User: A tyrosine on a loop of this bacterial pathogenicity island protein meets two helices of a 66-residue minibinder.

The target is: MQSIAEKETYHLPTEHLQVFNVIKNTSNKYITKTKILNQLGYEYNSSNERWLRRVINSLVYHYGYPIGCSYKPSERGYYILRQNKKSNKR

The starting binder is: NITLEVFEELLKNVPLSPEVREDLVMMASEVKKKGISLEDFIKGFEGKFSKKELEELYKKVMAVPN

How do they fit together?

Reply: That residue is the target's Tyr71, which touches the binder's second and third helices. The second helix also crosses a largely nonpolar patch around target Ile56, Val60 and Tyr61, beside a strand running from Ile67 to Ser70. All structures and binding effects here are computed, not measured. Each round makes replacements in the template, the best binder so far.

User: Give me a call on tyrosine in place of Lys34, glutamate in place of Asp40 and tryptophan in place of Phe45: keep, cut, or indifferent?

Reply: Keep; predicted binding improves greatly, and this becomes the template. On the second helix, Tyr34 retains lysine's contact with target Pro66 and adds a hydrogen bond to the Gly64 backbone. On the third, Trp45 still rests against target Tyr71, while its ring NH, which phenylalanine lacks, bonds to the Cys69 backbone. Binder Glu40 only grazes the target. No single replacement can take the credit.

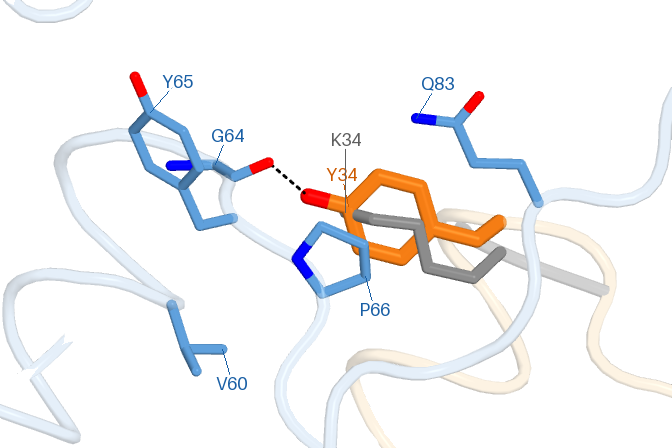
Tyrosine in place of Lys34 near target Gly64 and Pro66, with the old side chain gray, the new one orange and target residues blue. Dashes in these pictures mark polar contacts in a single prediction; only those that persist from model to model count as bonds in the text.

User: Are alanine in place of Met27, aspartate in place of Glu30 and glycine in place of Tyr34 likely to harm binding?

Reply: Yes, they are predicted to be very harmful, so the template stays. The original second-helix side chains cover target Val60, Pro66, Gly68 and Leu81. Shortening them probably strips away that packing, and glycine may loosen the helix, but the variant cannot be placed reliably on the target, leaving its contacts unknown.

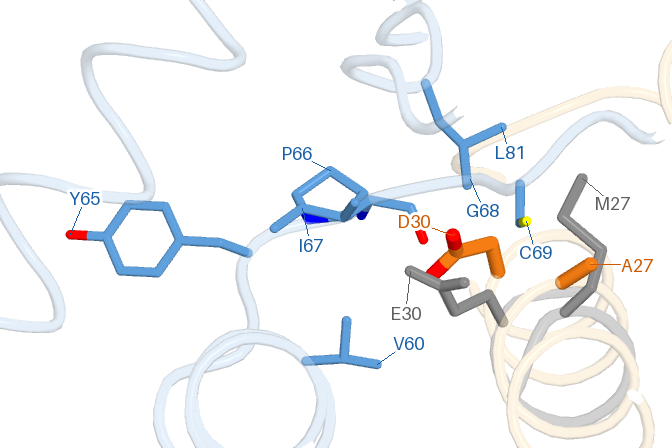
Aspartate in place of Glu30 and alanine in place of Met27, overlaid on the template's pose near target Val60, Ile67 and Gly68.

User: Choose one label for lysine in place of Leu4 with valine in place of Glu30: beneficial, detrimental, or neutral.

Reply: Beneficial, by prediction, and both enter the template. On the first helix, Lys4 touches target Tyr61 as leucine does. Val30 keeps only target Leu81, giving up Val60, Pro66 and a hydrogen bond to the Ile67 backbone. Removing a charge from nonpolar surroundings may outweigh those losses, though the two replacements are not separated.

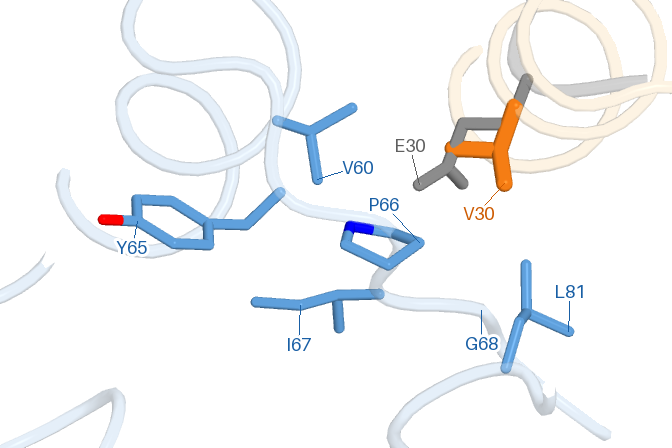
Valine in place of Glu30, near target Val60, Pro66, Ile67 and Leu81.

User: Would aspartate in place of Glu40 hurt the binder's grip?

Reply: No, predicted binding holds steady. Glutamate only brushes target Tyr79 and Leu81, and the shorter aspartate makes no lasting contact, so there seems little to lose. The template retains Glu40.

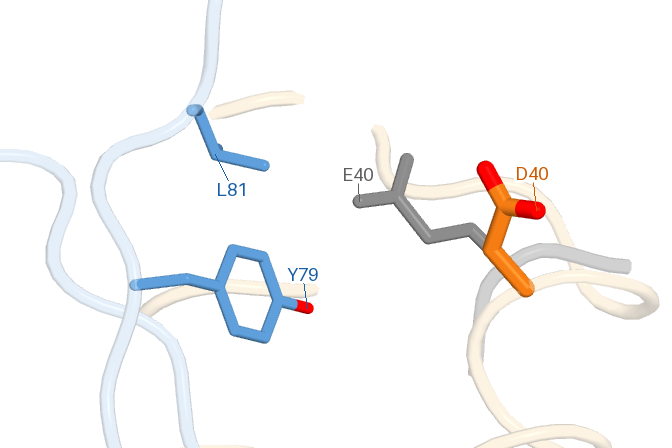
Aspartate in place of Glu40, with target Tyr79 and Leu81.

User: Keep, cut, or indifferent on tyrosine in place of Ser29?

Reply: Keep; modelled binding improves, and Tyr29 joins the template. The small serine on the second helix hardly reaches target Tyr61, whereas tyrosine lies against both Val60 and Tyr61. Its ring probably helps by covering more of this nonpolar surface. Binder Met26 also gains contact with target Ile67.

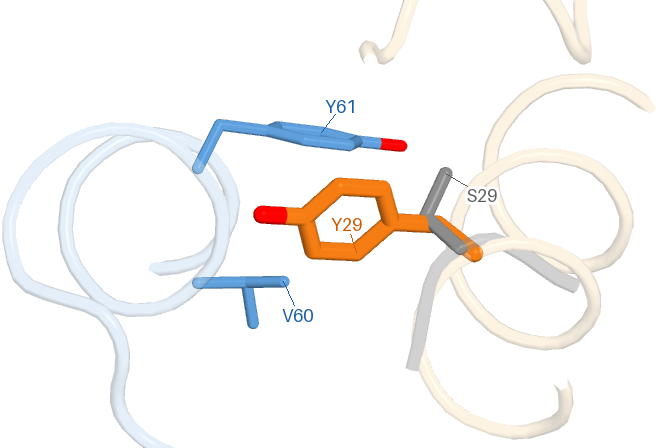
Tyrosine in place of Ser29, beside target Val60 and Tyr61.

User: Is phenylalanine in place of Met26 likely to be harmful?

Reply: No, it is predicted to be neutral, and Met26 stays. From the second helix, methionine nestles among target Ile56, Val60, Tyr61, Ile67 and Tyr78. The ring adds Gly68 and Cys69 to these, but binder Asp23 loses its hold on target Cys69 and Tyr78, so gains and losses may cancel.

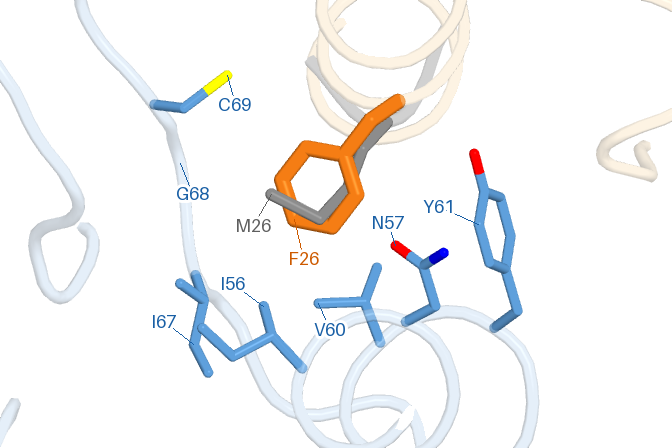
Phenylalanine in place of Met26, among target Ile56, Val60, Tyr61 and Cys69.

User: Which label fits phenylalanine in place of Tyr34: beneficial, detrimental, or neutral?

Reply: Neutral in the predictions, so Tyr34 remains. Without the hydroxyl, the hydrogen bond to target Gly64 disappears, but the ring still meets Pro66 and also touches Tyr65. That bond appears dispensable when a ring is present.

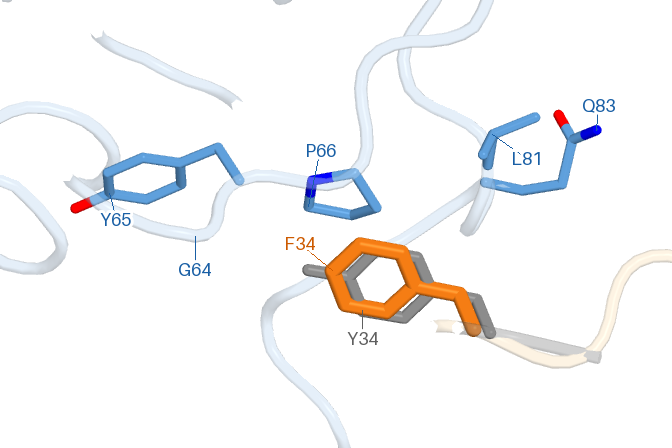
Phenylalanine in place of Tyr34, near target Gly64, Tyr65 and Pro66.

User: Would methionine in place of Ile36 weaken the grip?

Reply: No, binding is expected to hold, and the template keeps Ile36. Both side chains reach from a binder loop to target Leu81, suggesting that either nonpolar shape serves.

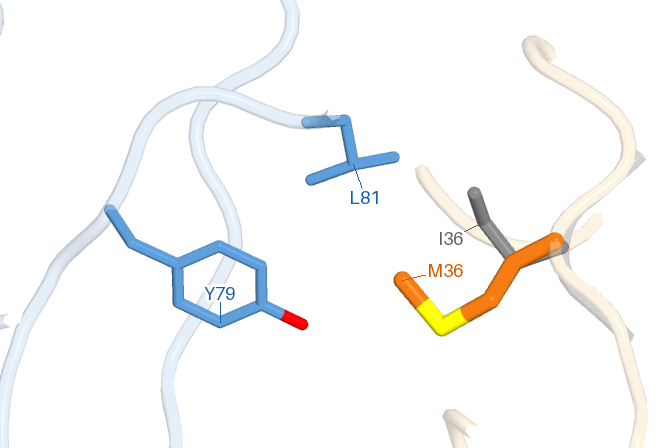
Methionine in place of Ile36, with target Tyr79 and Leu81.

User: What is your call on tyrosine in place of Met27 with isoleucine in place of Val30?

Reply: Indifferent; computed binding is flat, and neither is adopted. Tyr27 preserves the contacts with target Gly68 and Cys69 and adds a hydrogen bond to Tyr79. Ile30 extends beyond target Leu81 to Val60, Pro66 and Ile67. The contacts do not explain why this brings no gain.

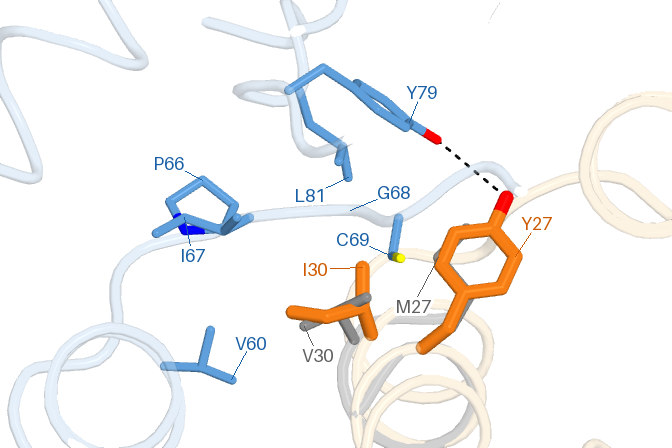
Isoleucine in place of Val30 and tyrosine in place of Met27, near target Val60, Gly68, Tyr79 and Leu81.

User: Is harm likely from tyrosine in place of Val25, isoleucine in place of Tyr29 and tyrosine in place of Trp45?

Reply: Yes, predicted binding falls sharply, and the template stands. On the second helix, Tyr25 meets target Tyr61 more fully than valine, but Ile29 loses target Val60. Tyr45 loses the packing and hydrogen bond with target Cys69, and salt bridges to target Lys33 and Arg53 vanish too. The damage may have several sources.

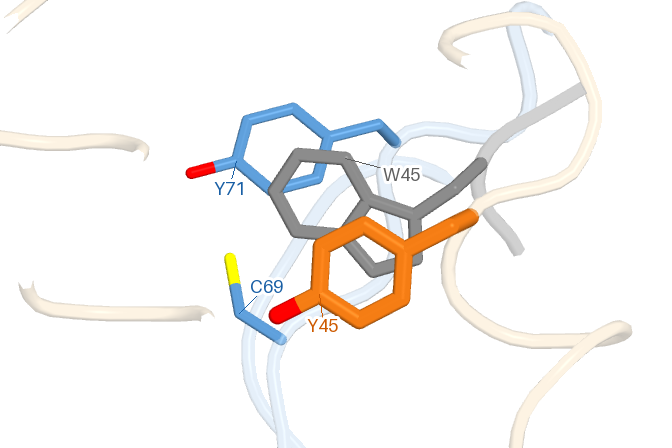
Tyrosine in place of Trp45, beside target Cys69 and Tyr71.

User: Beneficial, detrimental, or neutral for valine in place of Lys48?

Reply: Neutral, as modelled, so Lys48 stays. Either third-helix residue leans on target Tyr71, which suggests the contact uses lysine's hydrocarbon stretch more than its charge.

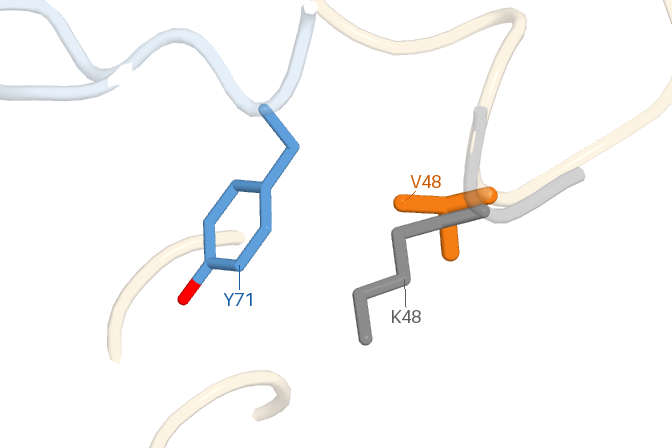
Valine in place of Lys48, beside target Tyr71.

User: Would methionine in place of Asp23 with tryptophan in place of Met26 hurt the grip?

Reply: Yes, predicted binding weakens greatly, and both are dropped. On the second helix, Asp23 hydrogen-bonds to target Tyr71 and Tyr78; methionine keeps some packing but neither bond. Trp26 gains a bond to the backbone of target Ile67, yet stops packing against Tyr61. The missing bonds, the added bulk or both could be responsible.

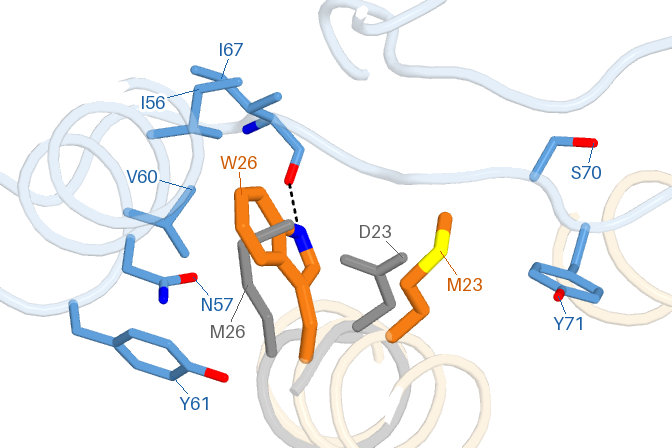
Tryptophan in place of Met26 and methionine in place of Asp23, near target Ile56, Tyr61, Ile67 and Tyr71.

User: Give me a call on arginine in place of Met26, alanine in place of Tyr29 and glutamine in place of Lys48.

Reply: Cut; computed binding worsens. Arg26 bonds to target Asn57 but loses Ile67 and Tyr78, and brings charge into a nonpolar patch. Ala29 surrenders most of the ring's contact with target Val60 and Tyr61, while Gln48 still touches target Tyr71. The first two replacements are the likelier causes, though neither is isolated.

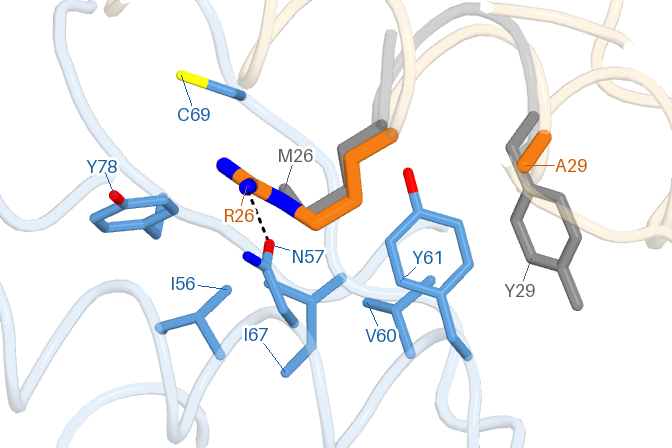
Arginine in place of Met26 and alanine in place of Tyr29, near target Asn57, Val60, Tyr61 and Tyr78.

User: Are glutamate in place of Lys43 and isoleucine in place of Lys48 likely to be harmful?

Reply: No, the prediction is neutral, leaving the template unchanged. On the third helix, Lys43 pairs with target Glu75, whereas Glu43 pairs with target Lys72. This target loop offers both charges, which may explain the tolerance. Ile48 maintains the contact with target Tyr71.

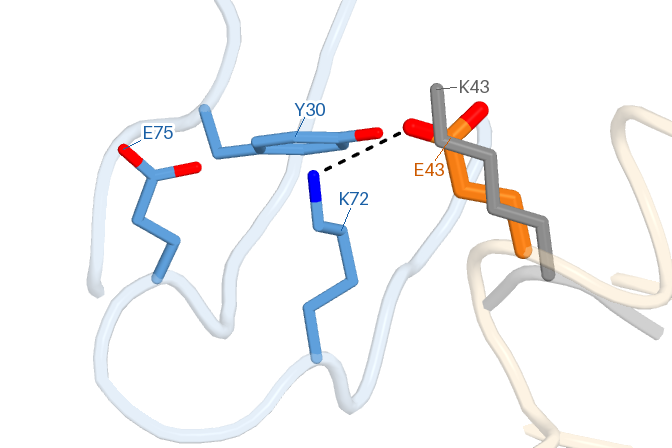
Glutamate in place of Lys43, with target Tyr30, Lys72 and Glu75.

User: Choose a label for aspartate in place of Glu22 with tyrosine in place of Glu40.

Reply: Neutral, by prediction, and neither carries forward. On the second helix, Asp22 still touches target Arg53 but trades that salt bridge for a hydrogen bond to Asn57, perhaps an even exchange. Tyr40 makes no stable contact, losing the bond that Glu40 forms with target Tyr79 in this template.

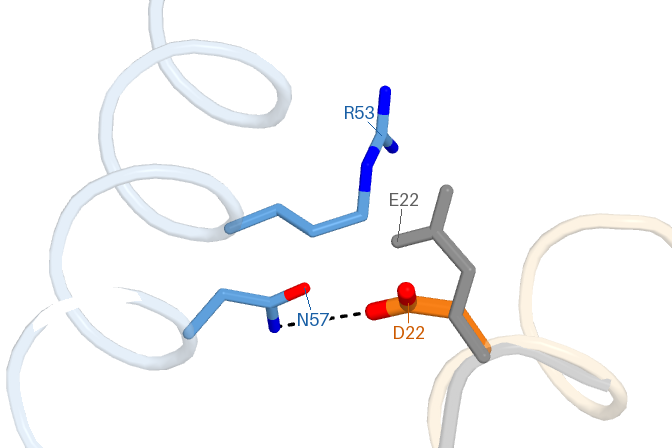
Aspartate in place of Glu22, near target Arg53 and Asn57.

User: Would tyrosine in place of Trp45, on its own, hurt the grip?

Reply: No, modelled binding holds steady, and Trp45 stays. Here tyrosine preserves both the packing on target Tyr71 and the bond to the Cys69 backbone. The earlier large loss involving Tyr45 therefore probably depends on the accompanying replacements at binder positions 25 and 29.

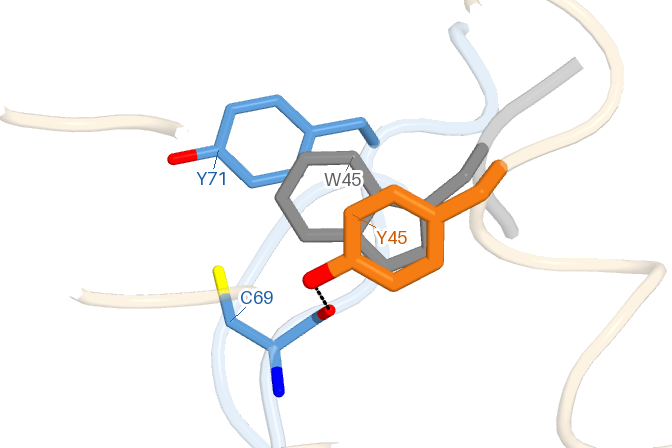
Tyrosine in place of Trp45, with target Cys69 and Tyr71.

User: Keep, cut, or indifferent on leucine in place of Lys4 with histidine in place of Glu19?

Reply: Indifferent; predicted binding is flat, so the template remains. Leu4 touches target Tyr61 just as lysine does. On the second helix, Glu19 pairs with target Lys33 but sits near the like-charged Glu49. Histidine gives up both attraction and repulsion and bonds to target Arg53, plausibly balancing out.

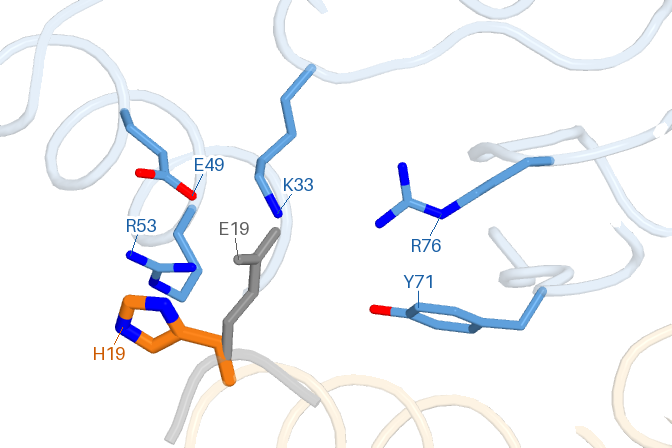
Histidine in place of Glu19, near target Lys33, Glu49 and Arg53.

User: Is lysine in place of Glu19 with phenylalanine in place of Tyr34 likely to do harm?

Reply: No, the pair is expected to be neutral and is not adopted. Lys19 switches the salt bridge from target Lys33 to Glu49 and also contacts Arg53, so either charge seems to find a partner. Phe34 again loses the bond to target Gly64 while keeping Pro66, here adding target Ile4, Tyr65 and Gln83.

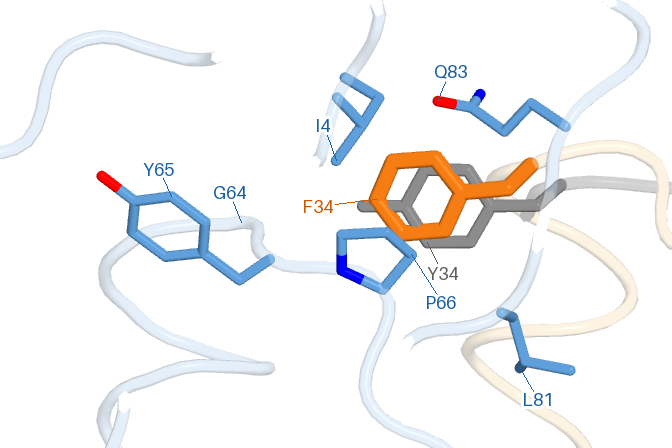
Phenylalanine in place of Tyr34, among target Ile4, Tyr65, Pro66 and Gln83.

User: How would you label methionine in place of Ile36 with leucine in place of Glu40?

Reply: Neutral in the predictions, and the template stays. Met36 retains the contact with target Leu81. Leu40 cannot hydrogen-bond to target Tyr79 and only skims the surface, again suggesting that this bond contributes little.

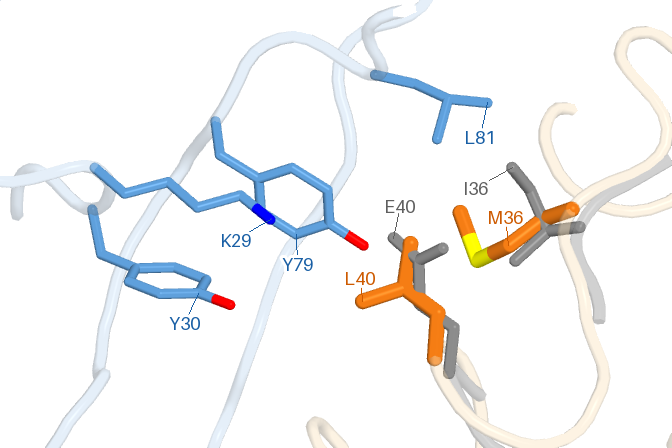
Leucine in place of Glu40 and methionine in place of Ile36, near target Tyr79 and Leu81.

User: Which design comes out best, and what does this target want from a binder?

Reply: The template from round five, which is predicted to bind far better than the start. It carries the replacements Lys4, Tyr29, Val30, Tyr34, Glu40 and Trp45.

Its sequence is: NITKEVFEELLKNVPLSPEVREDLVMMAYVVKKYGISLEEFIKGWEGKFSKKELEELYKKVMAVPN

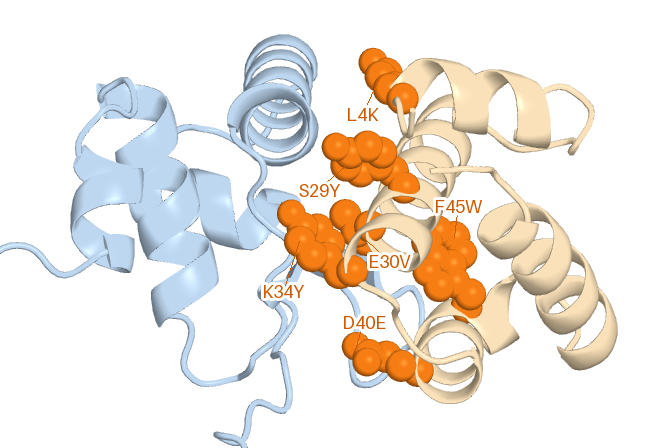
The whole final complex, with the target pale blue, the binder pale orange and side chains that differ from the start as orange spheres.

The predictions favor a second helix that covers the target's nonpolar patch, with methionine or phenylalanine at binder position 26, valine or isoleucine at 30, a substantial side chain at 27 and an aromatic ring at 34. Tyrosine at 29, lying on target Val60 and Tyr61, has the clearest individual support. Around target Tyr71, the favored designs keep binder Asp23 for hydrogen bonding and have tryptophan or tyrosine at 45, able to pack while bonding to the target's Cys69 backbone.

Binder positions 19, 22, 36, 40, 43 and 48 tolerate the alternatives tried, including charge reversals where the target offers partners of both signs. Extra contacts alone do not ensure a predicted gain. The changes to avoid, all seen only in combinations, are shrinking positions 27, 30 and 34 together, removing the ring at 29, putting arginine at 26, and pairing tryptophan at 26 with the loss of Asp23.